# Design review: a minibinder against an alphaproteobacterial ferredoxin

Target ferredoxin, from Alphaproteobacteria: MYVILTSKIGQFRTEIVDGLKPLASYDYLFYGTKKATFVIAELVKDTKIRVIDEAWSPPIVNEVPSKFLEKFETPERAFSELQHLTTFGHMDTALRKL

Starting minibinder: QLVDLVFEAADRDEDGNIYLLFDARVYDKDATQDEAEEEAKKALRERFGIKTVFFQLGRREKGAIRLRIVANASEDEYDRVREIYPDAEQ

Predicted structure:
Amino acid sequence: MYVILTSKIGQFRTEIVDGLKPLASYDYLFYGTKKATFVIAELVKDTKIRVIDEAWSPPIVNEVPSKFLEKFETPERAFSELQHLTTFGHMDTALRKL
Amino acid sequence: QLVDLVFEAADRDEDGNIYLLFDARVYDKDATQDEAEEEAKKALRERFGIKTVFFQLGRREKGAIRLRIVANASEDEYDRVREIYPDAEQ
């Protein structure tokens, strides 16, 4: 099964942990400004995802159950969902593969 | 109603932290992802007092943006959720 890990600039970031195999990473640009980073990864076993809340100093780590993540059957379906989310008609948005 | 929230699951970790899973639909066909997220945060705060949320990828549907939301909740906030969703999965 495949998942999308989200990090939002100035809000929170998601770290790769044991049980996740990263496949591809993308920056999300809104009118040329980086707003988020997405990582498509294979979930190879149940794990706790590290979500670091950057609204705090020092930041607070949340261990979110991987069972809460939306699952995709293929990396292509995960990428199709990512494209669908980031396509807004007249607005200047882009996914930049890293 | 602009935001429709569905509580789906809860998990409590070894340290007693509470994580709640919500499915939300924000009915605003012209909203950006960020705008939809702000409306969902507002709904969670107003209904349950929940302030700490993380968004998984949202999906645009006909007339709405669907969001998958993980909340870190206090015991009191979780109690308020259970008052509305008494049979929610734990």

All structures and binding outcomes here were predicted from modeled complexes, and none was measured.

## R68→E

R68→E was predicted to be detrimental to binding relative to the starting design, which stayed the parent. On binder strand 4, R68 had hydrogen-bonded to the backbone of target F68 and rested against target E70. Glutamate kept neither contact, plausibly because it cannot donate that hydrogen bond and shares the charge of E70.

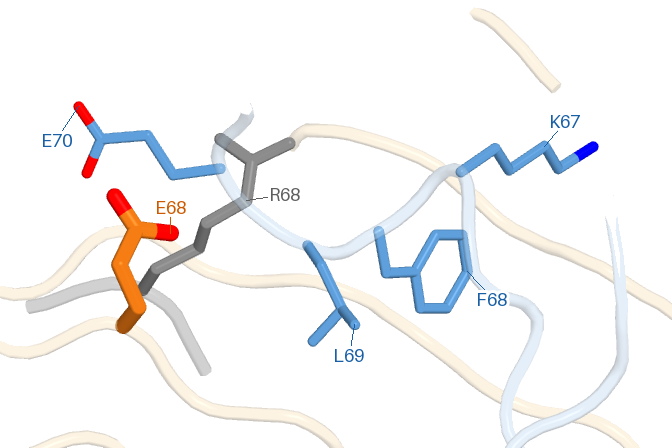
R68→E near target F68 and E70, with the old side chain gray, the new one orange and target residues blue. In every panel, a dashed line is a polar contact in that particular model; the text counts only contacts that most of the models share.

## D11→P + V70→L

On this prediction, D11→P + V70→L would make binding much weaker. Binder D11, on strand 1, had formed salt bridges with target K48 and K67, while binder V70, on strand 4, lay against target V64 and F68. The candidate could not be placed reliably on the target. Proline removed a charge and may have distorted the strand, but its effect could not be separated from the leucine's.

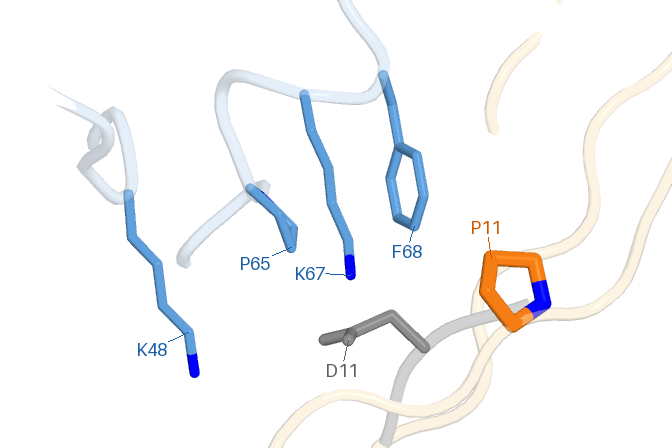
D11→P with target K48, P65, K67 and F68.

## D11→Y + Y19→V + R59→K

As a result of D11→Y + Y19→V + R59→K, much predicted affinity was lost. In the parent, D11 had paired with the target lysines, Y19 on strand 2 had covered target N62, E63 and P65, and R59 on strand 3 had formed a salt bridge with target E81. No dependable binding mode emerged, and no single change could be blamed.

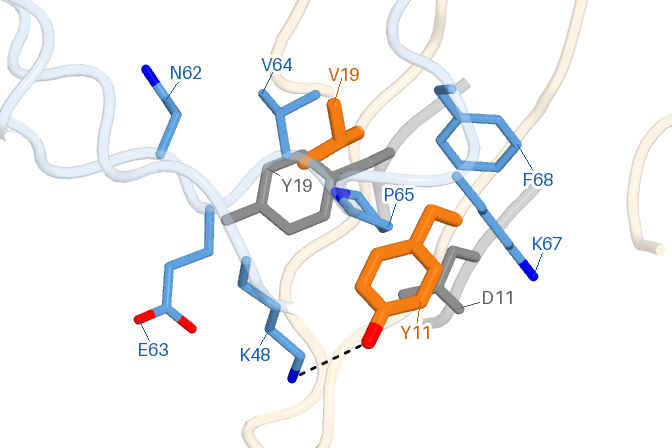
D11→Y + Y19→V with target K48, N62, E63, P65 and K67.

## V70→I

With V70→I, the binder was expected to bind about as strongly as the parent, which was retained. Isoleucine met the same hydrophobic target residues as valine, V64 and F68, so its extra carbon seemed to fit without adding a partner.

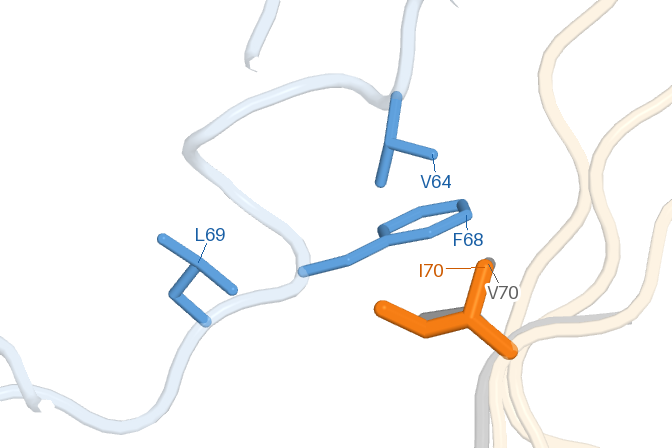
V70→I with target V64, F68 and L69.

## E39→L + F55→P

E39→L + F55→P was predicted to benefit binding, and this candidate became the parent. On binder strand 3, F55 had only grazed target T6 and F12, whereas proline settled against F12. Binder position 39, in helix 1, made no lasting target contact before or after, and binder D11 lost its hold on target K67. Proline's compact ring may have suited the aromatic surface, although an indirect contribution from the leucine remained possible.

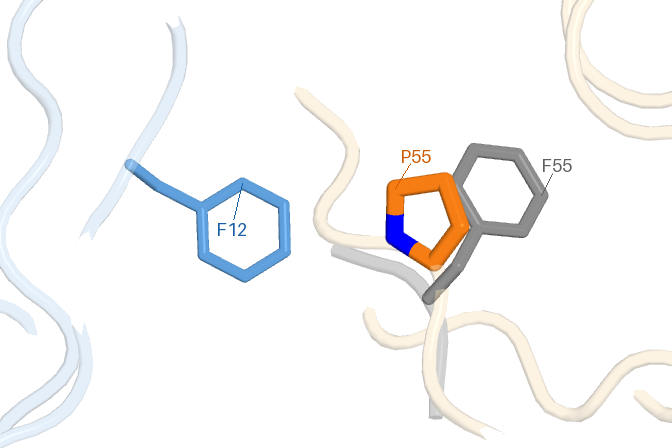
F55→P beside target F12.

## L20→V

In the model, L20→V made binding essentially no different, and it was not kept. Both side chains at this strand 2 position only brushed target F68. Binder D11 regained its salt bridge with target K67 without evident benefit, suggesting that this pairing mattered little.

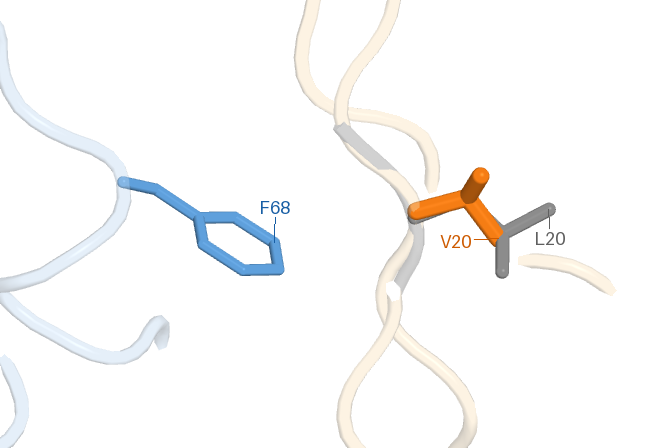
L20→V beside target F68.

## V70→I with L39 and P55 in place

As a result of V70→I, predicted affinity was gained this time, and the change was carried forward. Binder I70 still lay against target V64 and F68, so the contacts did not explain the gain. Its value may have depended on the two changes adopted in between.

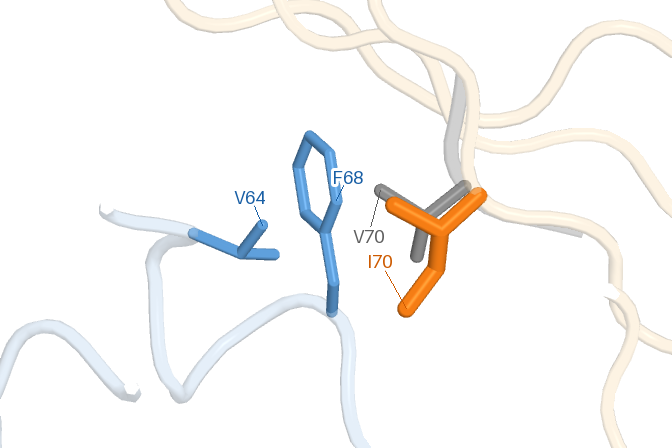
V70→I with target V64 and F68.

## D11→E + P55→F

With D11→E + P55→F, the binder was expected to bind far less strongly. The longer glutamate stayed against target P65 and F68 and paired with K67, but lost the salt bridge to target K48. Restoring phenylalanine at binder position 55 also loosened the contact with target F12. Either loss could have contributed, and both changes were discarded.

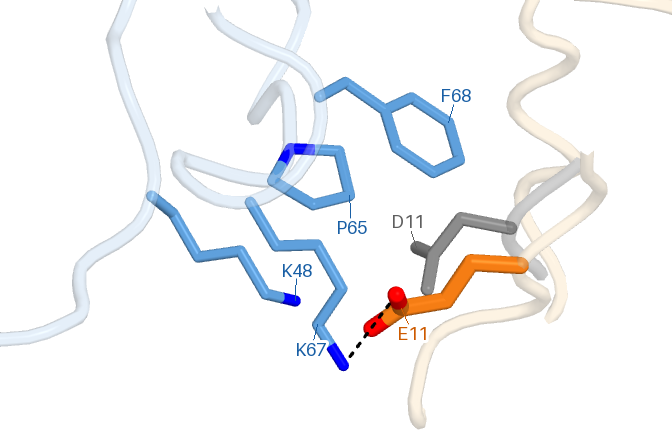
D11→E with target K48, P65, K67 and F68.

## F54→N + P55→F

F54→N + P55→F was predicted to be highly detrimental relative to the parent. Binder F54, on strand 3, had covered target F12, V51, D53 and N62; the small, polar asparagine only skimmed V51 and N62. Binder F55 again scarcely reached target F12, and the bridge from binder D11 to target K48 disappeared. Lost aromatic packing was a plausible cause, though not an isolated one.

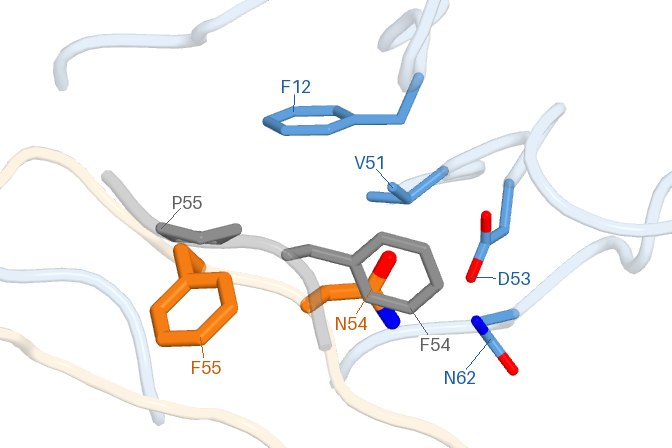
F54→N + P55→F with target F12, V51, D53 and N62.

## Q33→F + F54→L

On this prediction, Q33→F + F54→L would make binding much weaker. In binder helix 1, position 33 traded glancing contacts with target K8 and F88 for packing against L85. Binder L54 kept target F12, V51 and N62 but lost D53. Leucine may have been a poor substitute for a broad, flat ring, or the new phenylalanine may have been too bulky.

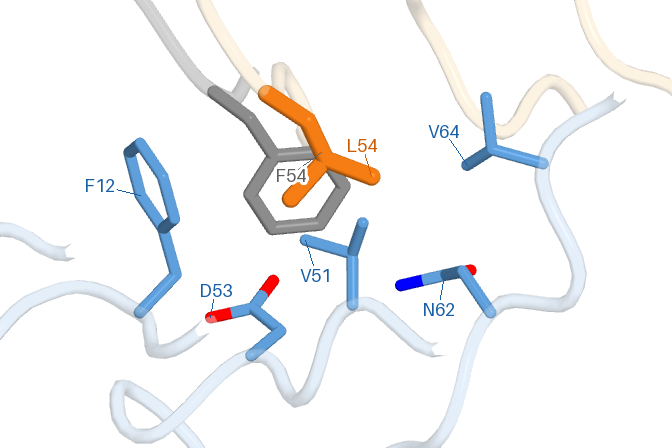
F54→L with target F12, V51, D53, N62 and V64.

## L21→I

As a result of L21→I alone, a great deal of computed affinity was lost. This strand 2 residue still met target F68, but binder A9 lost that ring, and binder D11 lost target K48 and P65. Moving the side chain's branch closer to the backbone may have displaced the neighboring strand from the target.

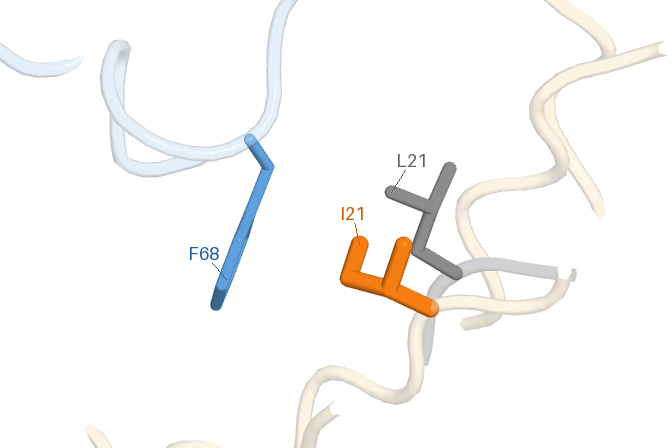
L21→I beside target F68.

## L21→Y + L57→A + E77→R

With L21→Y + L57→A + E77→R, the binder was expected to bind much less strongly. Binder Y21 reached target V64 as well as F68, while binder D11 again lost target K48 and P65. On strand 3, alanine gave up L57's contacts with target F38 and L85, instead touching target I4 and forming a backbone hydrogen bond to T6. Binder position 77, in helix 2, stayed off the interface. Crowding at 21 and lost hydrophobic bulk at 57 were both plausible causes.

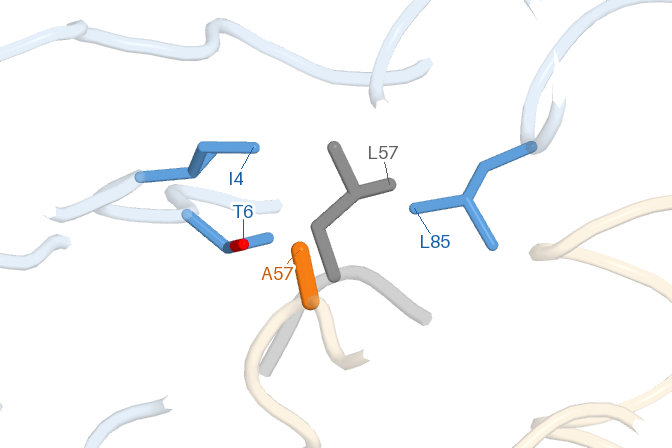
L57→A with target I4, T6 and L85, the old binder overlaid on the new pose.

## L57→V + G58→R

L57→V + G58→R was predicted to be neutral for binding, and the parent stood. Unlike alanine, valine preserved the contacts with target F38 and L85, suggesting that a smaller branched side chain could serve. Binder R58 made only marginal contact with target E81 and L85 and formed no salt bridge.

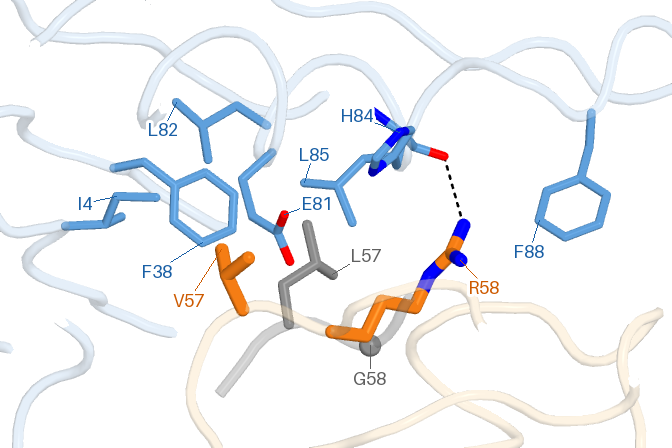
L57→V + G58→R with target I4, F38, E81 and L85.

## Y19→A + L21→E

In the model, Y19→A + L21→E made binding far weaker. Binder Y19 had spanned target N62 through P65 and F68, hydrogen-bonding to the E63 backbone; alanine retained only P65 and F68. Binder E21 put a charge against the nonpolar ring of target F68, probably an unfavorable match. Target K48 also switched partners from binder D11 to D13.

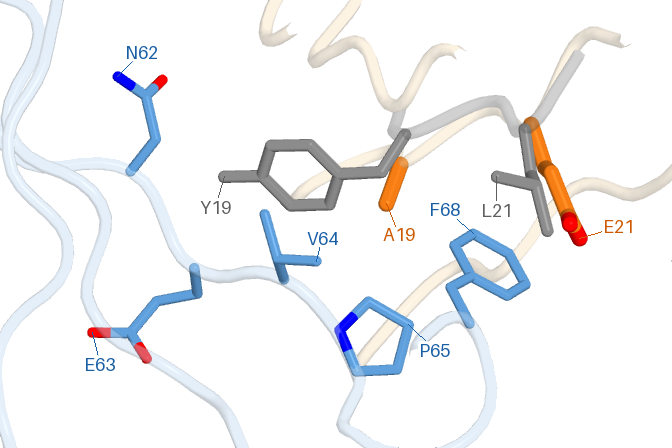
Y19→A + L21→E with target N62, E63, V64, P65 and F68.

## T32→D

As a result of T32→D, predicted affinity was neither clearly gained nor lost, and the parent was kept. This binder loop position touched target F30 and M91 with either side chain, so the added charge seemed to be tolerated.

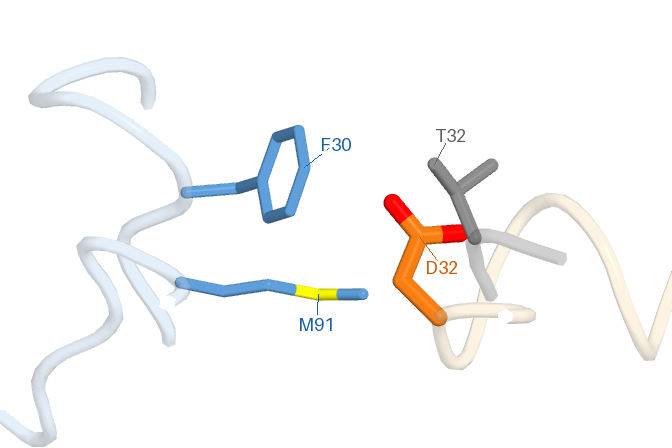
T32→D with target F30 and M91.

## T32→D + Q33→L + N72→A

With T32→D + Q33→L + N72→A, the binder was expected to bind more strongly, and all three changes were kept. Binder L33 packed against target F88, which glutamine had only grazed, and binder D32 added F88 to its contacts. On strand 4, position 72 remained at the fringe of target N62. Elsewhere, binder Q56 gained target L69 and binder R59 gained target K71 and F72, while binder Y19 lost its hydrogen bond to target E63. Since T32→D alone had been neutral, the gain probably needed at least one other change, perhaps the leucine's nonpolar cover over F88.

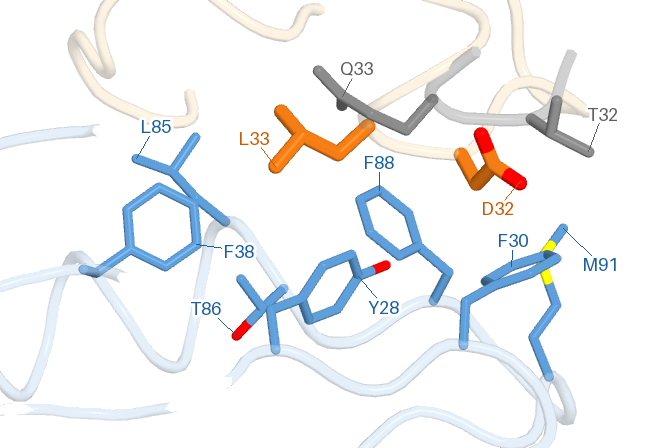
T32→D + Q33→L with target F30, L85, F88 and M91.

## E39→L + F55→P + V70→I + T32→D + Q33→L + N72→A

The last candidate, carrying these six changes, was the best overall. It was predicted to bind far better than the starting design, with a confidently modeled interface.

Final minibinder: QLVDLVFEAADRDEDGNIYLLFDARVYDKDADLDEAEELAKKALRERFGIKTVFPQLGRREKGAIRLRIIAAASEDEYDRVREIYPDAEQ

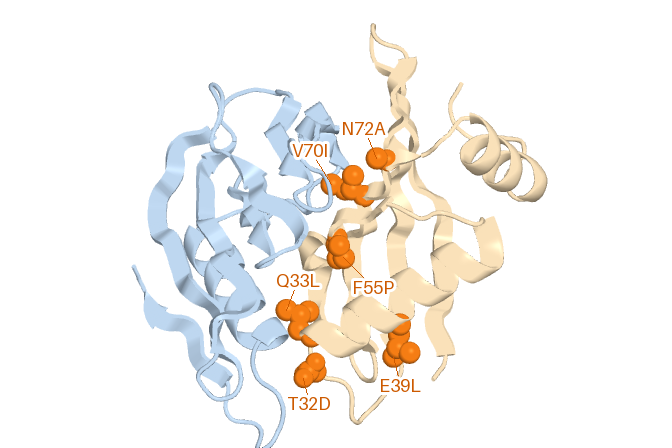
The final complex, with the target pale blue, the binder pale orange and side chains that differ from the start as orange spheres.

## What the predictions favored

The predictions favored closely fitted nonpolar side chains around target F68 and V64: alanine at binder position 9, leucine at 21 and isoleucine at 70. Nearby, they favored binder Y19 along target N62 to V64 and binder D11 paired with target K48, a bridge missing from many of the poorest candidates.

On binder strand 3, the preferred arrangement was aromatic F54 and compact P55 against target F12, with leucine or valine at 57 against target F38 and L85. Binder L33 covered target F88, although its contribution was never isolated. Complementary charges bordered these patches: binder R59 and R68 paired with target E70, and binder D34 and E37, which were never varied, paired with target K8.

The predictions argued most directly against glutamate at binder position 68 and isoleucine at 21. Every candidate that replaced binder D11, Y19 or F54 also fared far worse, though always alongside other changes. Binder positions 20, 32 and 58 appeared more permissive, and V70→I suggested that a neutral change could merit another try on a new parent.